# Designing a minibinder against a sigma-70 family factor

This site poses a problem of mixed chemistry. Nonpolar side chains, which favor burial, lie close to arginines and carboxylates, which need water or a polar partner. A binder has to accommodate both on one small surface.

The target is a sigma-70 family RNA polymerase sigma factor from Micrococcales, possibly just one domain of it. All structures and binding outcomes here are computed, not measured.

Target sequence: MAPRLPEPHQRAGAVTPAPLETSTTTNTDAAFEDSARALAPALLGYFVRRVDPVEDAADCVSETLLVLWRQRDRLPASADEQRAWSFGVAKGVLANYRRGKVRRGALSEKLRAGLMREPSPGQQGDYEVLTSLAGLRQKDRELVMLIVWDGFGVTEAGALLGLSATAARTRYSRARKHLRASMEKQVG

Starting minibinder, 66 residues: MSAEELKKKFEEILRKNPSDKTLDKLLFILYKAYKKGKITTEEQVEIHLDLDDAFEKLKKEKEDEE

Structure prediction before any mutation:
């Protein structure tokens, strides 16, 4: 199930200094396994759209989960906040991957095998959308992908990319117009 | 139901209750339809962008009335 967008109930810092209370009655290890299981499909979707070759996505998911494991005592309580935080980690992992720092690991073999059997969406539609996305600047393309397929609102996607809410709205509005024009030319 | 009919229905629902929660629900239903192969990638993207445009217009109209 694709994750839902965060609720706006996270306004003020009513945060207590005791992050350990964010876990259920179980130990943080058991709570992390549940969180990792819930996050893994979203993280895999993120990486398969951004890495080449696509089977490297499994290595990137594994690295992301390892980083999250090391930080598990600081994980936010809500699923929406956990998801946003995990995508922040994933962004860093992707940067390291592009610099050649993510290693192929034996722990990822099952994920790689499953990924190679993943069914394709409609081939013609995927090609035309991918061509249209390639015409955008990298940050604008990333903004669109975070919003359309990764389930973030415009403001949240902008924050992940270091944009103000106003800048994110402006860029997304322009990117939508560019994408729509590009897709209309390809259809006819 | 055609993709254009789906878009029209979703835009009407959004117009009746123009909130972030309504938009999020519609976009989630749209995403699930795409994942199940019921609409193409192009259809999913087009409808998503059109819903975002419609919501932006509704918010802008509210601001201009102030």
């Amino acid at each position: 199930m694709a994750p839902r967008l965060p609720e706006p109930h996270q306004r003020a810092g009513a945060v207590t200094p005791a992050p350990l209370e964010t876990s259920t009655t179980t130990n943080t290890d058991a709570a992390f396994e549940d969180s990792a299981r819930a996050l893994a499909p979203a993280l895999l979707g993120y990486f398969v759209r951004r890495v080449d070759p696509v089977e490297d996505a499994a290595d990137c998911v594994s690295e992301t989960l390892l980083v999250l494991w090391r930080q598990r005592d600081r994980l936010p309580a809500s699923a929406d906040e956990q998801r946003a935080w995990s995508f922040g980690v994933a962004k860093g992992v992707l940067a390291n991957y592009r610099r050649g720092k993510v290693r192929r690991g034996a722990l990822s073999e099952k994920l790689r095998a499953g990924l190679m059997r993943e069914p394709s969406p409609g081939q013609q539609g995927d090609y035309e959308v991918l061509t249209s996305l390639a015409g955008l600047r990298q940050k604008d393309r990333e903004l669109v992908m975070l919003i359309v397929w990764d389930g973030f609102g415009v403001t949240e996607a902008g924050a992940l990319l270091g944009l103000s809410a106003t800048a994110a709205r402006t860029r997304y509005s322009r990117a939508r117009k560019h994408l729509r024009a590009s897709m209309e030319k390809q259809v006819g | 139901m055609s993709a254009e009919e789906l878009k029209k229905k979703f835009e009407e629902i959004l117009r009746k209750n123009p909130s972030d929660k309504t938009l999020d629900k519609l976009l989630f239903i749209l995403y699930k339809a795409y994942k199940k192969g019921k609409i193409t990638t192009e259809e999913q993207v087009e409808i998503h962008l059109d819903l975002d445009d419609a919501f932006e217009k509704l918010k802008k109209e509210k601001e201009d009335e102030e």

The binder meets the target mainly through helix 3, while Y31 on helix 2 reaches the target's W149. Each round makes replacements in the template, the best design so far, and is judged against it.

## Round 1: F28->W, E46->Y, L49->V

Adding F28->W, E46->Y and L49->V should make binding much weaker. In the template, F28 on helix 2 has no steady target contact. On helix 3, E46 rests on the target's M183, and L49 on its R176 and L179. The variant has no reliable pose, so lost reach from the shorter valine is only one possible cause.

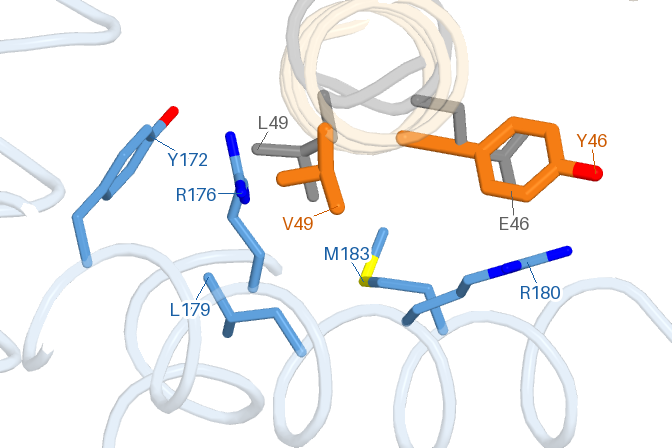
L49->V and E46->Y beside target R176, L179 and M183, with old side chains gray, new ones orange and target residues blue. Dashes in these pictures mark polar contacts in a single prediction; only those that persist from model to model count as bonds in the text.

## Round 2: D24->E, Y34->F

The predicted outcome of D24->E and Y34->F is a more stable complex. Both lie on helix 2. Position 24 makes no steady contact either way, and the ring at 34 only grazes the target's W149, with or without its hydroxyl. The contacts do not explain the gain. Both replacements enter the template.

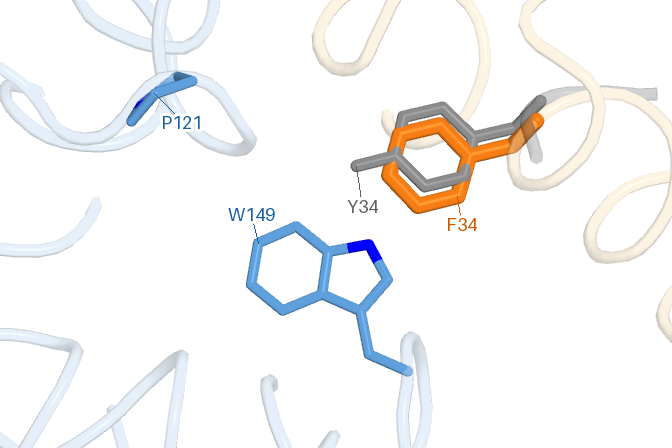
Y34->F with target P121 and W149.

## Round 3: L49->A, D50->N

If L49->A and D50->N are engineered in, the target is expected to find the binder a far looser partner. Alanine removes most of the side chain that lies against target R176 and L179, and asparagine removes the charge that pairs with target R180. Either could matter, but the variant cannot be placed with confidence.

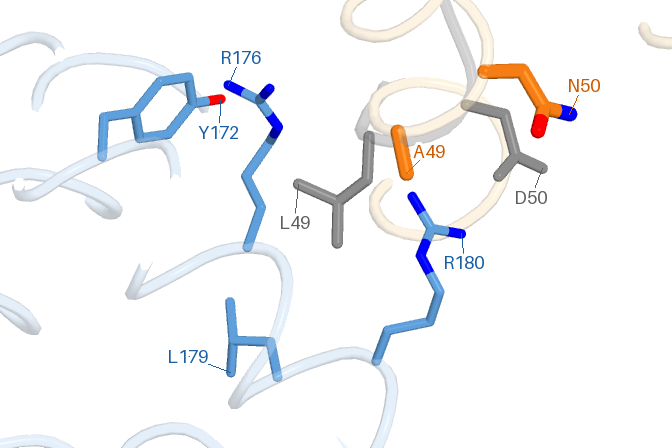
L49->A and D50->N near target R176, L179 and R180, with the variant laid onto the earlier design's pose.

## Round 4: E42->D, D52->E

The variant with E42->D and D52->E is modelled as a severely compromised binder. On helix 3, D42 stays near the like charge of target E128 and adds a hydrogen bond to the backbone of target V129. E52 keeps its hydrogen bond to target Y172 and gains a salt bridge with target R176. These apparent gains leave the loss unexplained, and the template stands.

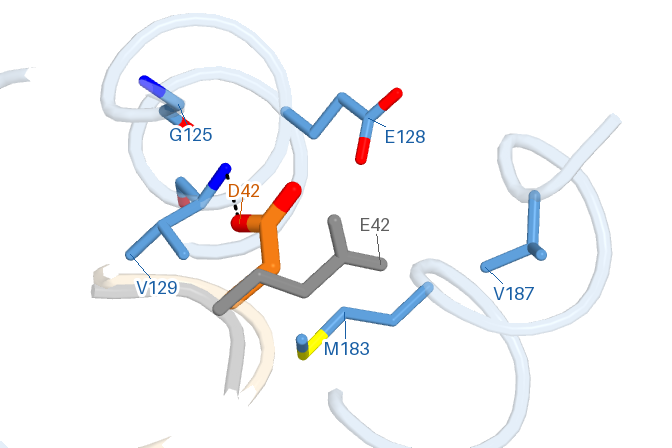
E42->D with target E128, V129 and M183.

## Round 5: L49->T, D52->Q

As a result of L49->T and D52->Q, predicted affinity falls sharply. Threonine puts a short, polar group where leucine packs on the target's R176 and L179. Glutamine neutralizes the acid lying against its Y172 and R176. No dependable pose emerges, and the two effects cannot be separated.

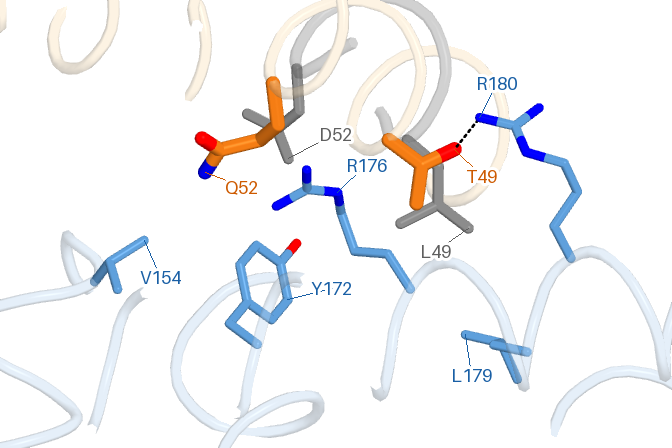
L49->T and D52->Q with target Y172, R176, L179 and R180.

## Round 6: D50->R, D53->L

With D50->R and D53->L, the complex is predicted to form far less readily. Both template aspartates form salt bridges with target R180, and D53 also pairs with target R176. The variant, whose position on the target is uncertain, reverses one charge and deletes the other. This suggests that the target's arginines need acidic partners.

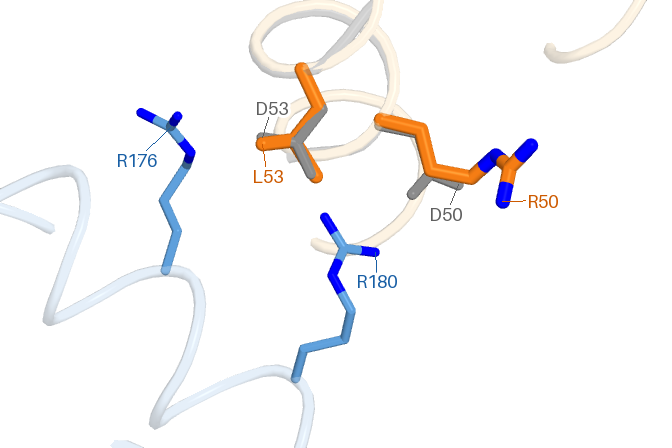
D53->L and D50->R near target R176 and R180, with the variant superimposed on the earlier design's pose.

## Round 7: Y31->F, H48->N, D52->G

Adding Y31->F, H48->N and D52->G should weaken binding greatly. F31 still lies on target W149 and also reaches D150 and G151. On helix 3, N48 trades histidine's packing on target I147 and V148 for a hydrogen bond to Y172. G52 gives up the side chain that met target Y172 and R176, making only a backbone hydrogen bond to the arginine.

The pose shifts, and binder D20 pairs with target R169. The new contacts seem unable to offset the lost packing, and glycine may also loosen the helix.

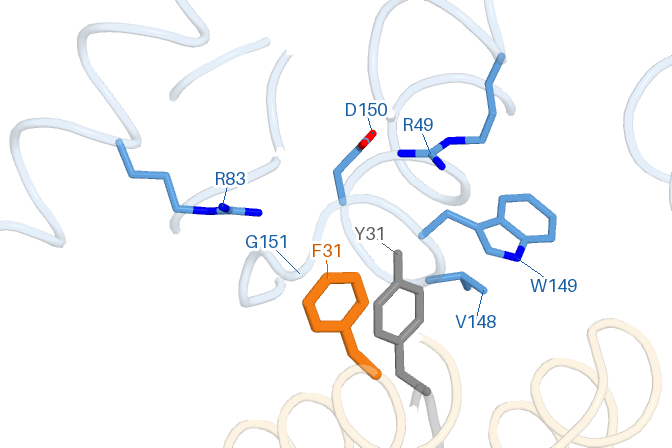
Y31->F with target W149, D150 and G151.

## Round 8: E42->K, E65->A

The computed outcome of E42->K and E65->A is a stabilized complex. Lysine turns a repulsion with target E128 into a salt bridge, keeps the packing on target V129 and M183, and reaches G125. Position 65, near the binder's C terminus, has no steady contact before or after. The charge reversal is the likelier cause, though it is not tested alone. Both replacements are carried forward.

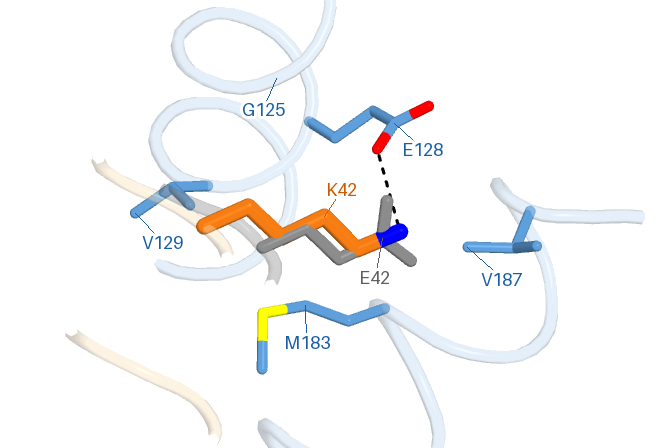
E42->K with target G125, E128, V129 and M183.

## Round 9: K35->M, T41->D, D52->E

With K35->M, T41->D and D52->E built in, the target should find the binder a tighter partner. On helix 2, M35 packs on the target's P41 and A42, where lysine had no steady contact. On helix 3, D41 exchanges threonine's hydrogen bond to target D126 for a like-charge approach, but gains a backbone hydrogen bond with target W149. E52 again adds a salt bridge to target R176.

The pose shifts, settling binder F34 on target W149 and binder Y31 on target D150 and G151. This broader helix 2 contact may explain the gain. All three replacements join the template, including D52->E, which was part of a predicted loss in round 4.

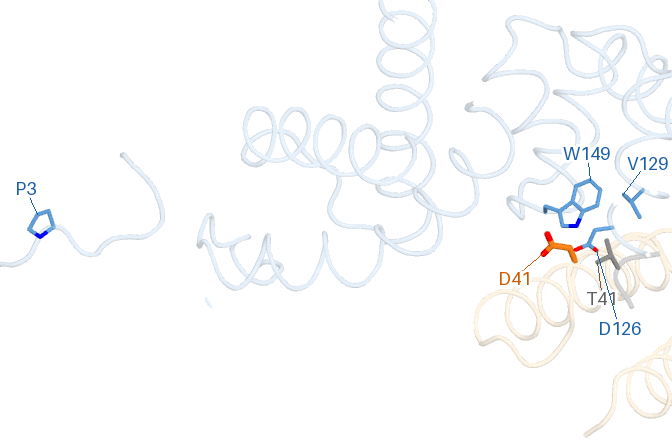
T41->D with target D126, V129 and W149.

## Round 10: F34->W, E52->M

The variant with F34->W and E52->M is predicted to be a much poorer binder. W34 keeps contact with target W149 and extends to G122. M52 still packs on target Y172 and R176, but loses both the hydrogen bond and the salt bridge. Binder D41 also loses its backbone bond with target W149. Lost polar pairing or the bulkier ring could be responsible.

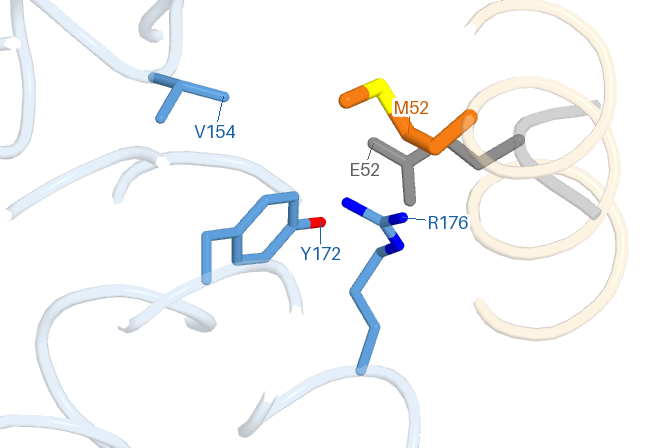
E52->M with target Y172 and R176.

## Round 11: Y31->K, E46->R

As a result of Y31->K and E46->R, computed affinity decreases. The template's Y31 hydrogen-bonds to target R83 and covers W149, D150 and G151. Lysine keeps only the W149 packing and brings a positive charge near R83. R46 leaves target M183 and merely brushes V187, while binder M35 loses its packing. Repulsion and a thinner interface plausibly both contribute.

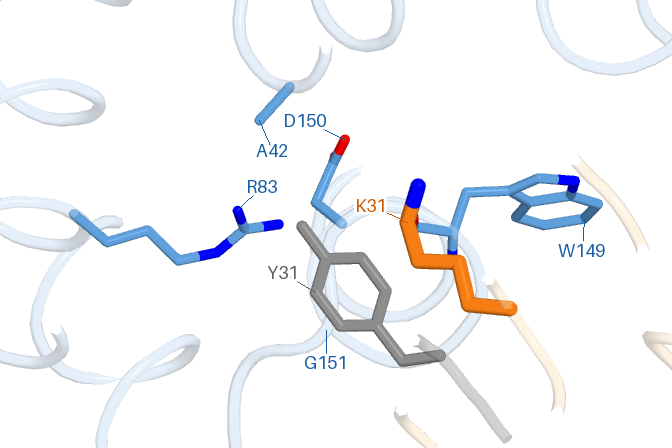
Y31->K with target R83, W149, D150 and G151.

## Round 12: K21->E, H48->Q, E56->A

With K21->E, H48->Q and E56->A, the modelled complex forms much less readily. Position 21 on helix 2 has no steady contact in either form. Q48 preserves histidine's hydrogen bond to target Y172 and its packing on V148, but loses I147. A56, on helix 3, gives up a salt bridge to target R176. As in round 7, replacing the histidine ring accompanies a large loss, although neither round isolates it.

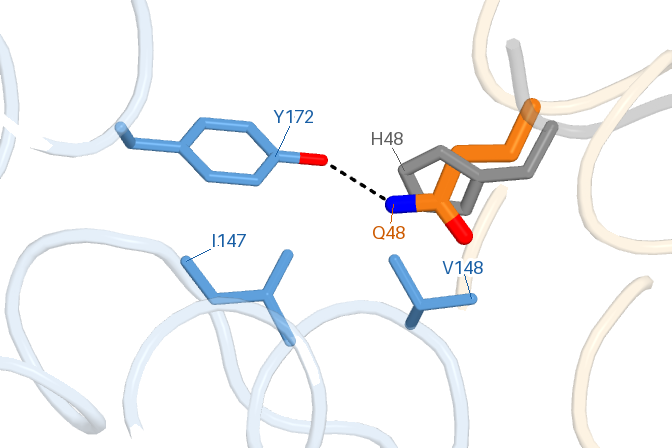
H48->Q with target I147, V148 and Y172.

## Round 13: E46->D, E56->Q

Adding E46->D and E56->Q should leave binding about the same. The shorter D46 only skims target M183 and R180, and Q56 loses the salt bridge to target R176. That bridge therefore looks dispensable, which points suspicion in round 12 toward position 48. The template is unchanged.

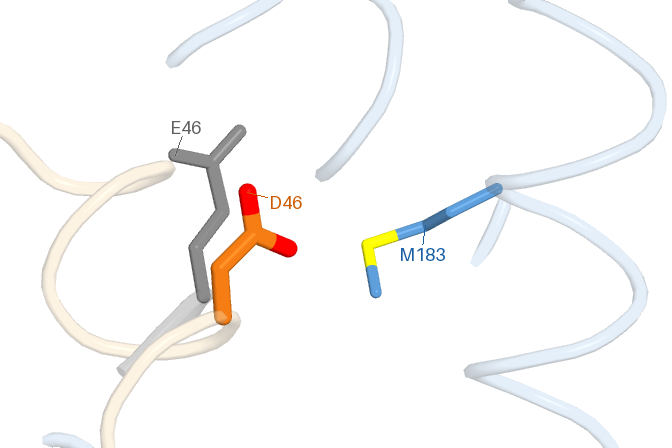
E46->D with target M183.

## Round 14: Q44->T, V45->L

The expected outcome of Q44->T and V45->L is a more stable complex. Both sit on helix 3. T44 gives up glutamine's hydrogen bond to the backbone of target V148 but stays on W149. L45 keeps valine's contacts with target V148, W149 and M183 and also reaches V129. Fuller nonpolar packing probably outweighs the losses, which include binder E52's contact with target Y172. Both replacements are kept.

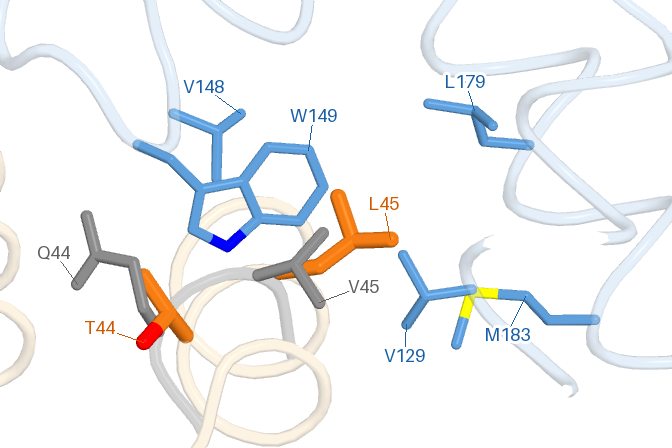
V45->L and Q44->T with target V129, V148, W149 and M183.

## Round 15: L45->N, E46->R

If L45->N and E46->R are introduced, the target is predicted to find the binder a far looser partner. Asparagine puts a polar amide where leucine meets target V129, V148, W149 and M183, and arginine replaces the acid resting on M183. No trustworthy pose results. Burying an amide is a plausible cost, but E46->R also accompanies the loss in round 11.

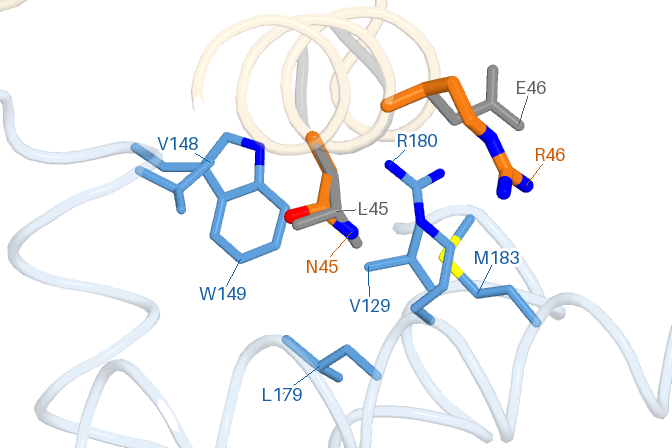
L45->N and E46->R near target V129, V148, W149 and M183, with the variant laid onto the earlier design's pose.

## Round 16: S19->T, L49->F

The variant with S19->T and L49->F is modelled as roughly equivalent to the template. Position 19, in a binder loop, makes no steady contact either way. F49 keeps leucine's packing on target R176 and R180 and adds Y172 and L179, while binder E46 loses target M183. The ring seems to fit without a net gain, and neither replacement is kept.

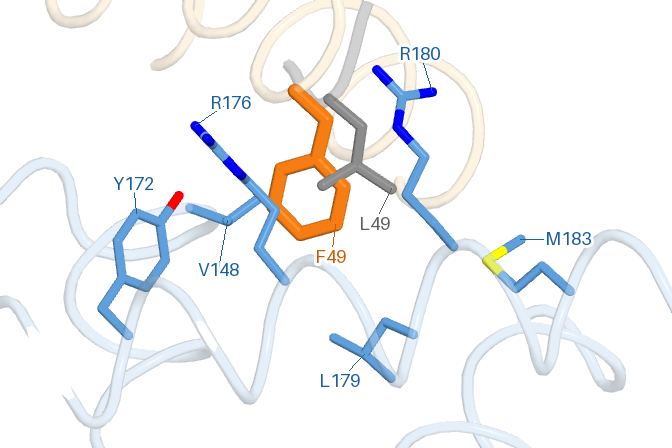
L49->F with target Y172, R176, L179 and R180.

## The resulting design

The best design comes from round 14 and carries D24->E, Y34->F, K35->M, T41->D, E42->K, Q44->T, V45->L, D52->E and E65->A. Its modelled interface is confident, and it is predicted to bind far better than the start.

Final sequence: MSAEELKKKFEEILRKNPSDKTLEKLLFILYKAFMKGKITDKETLEIHLDLEDAFEKLKKEKEDAE

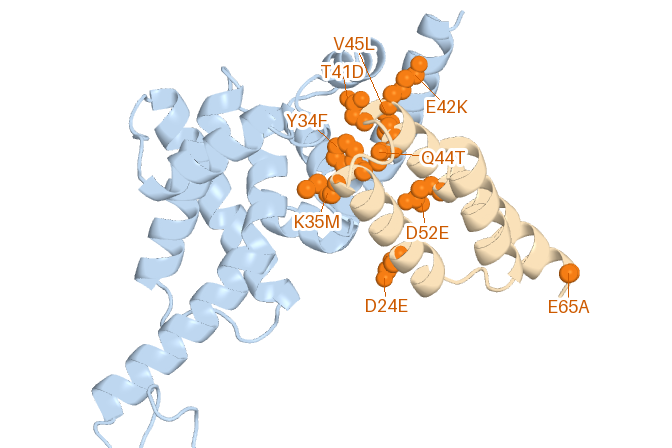
The final complex, with the target pale blue, the binder pale orange and side chains that differ from the start as orange spheres.

## What this target wants

Since every round combines replacements, preferences at single positions remain inferences. The predictions favor a nonpolar center on binder helix 3, with leucine at 45 against target V129, V148, W149 and M183, and histidine at 48 against target I147, V148 and Y172. Position 49 suits a large hydrophobic residue, leucine or phenylalanine. Binder Y31, F34, D41 and T44 surround target W149, and binder M35 extends the interface to target P41.

Around this center, the predictions favor matched charges: acids at binder positions 50, 52 and 53 facing target R176 and R180, and lysine at 42 facing target E128. The acid at 56 appears optional, and 46 tolerates either aspartate or glutamate.

They argue against small side chains at 49, amides at 45 or 48, positive charge at 31 or 46, and stripping the acids from 50, 52 and 53.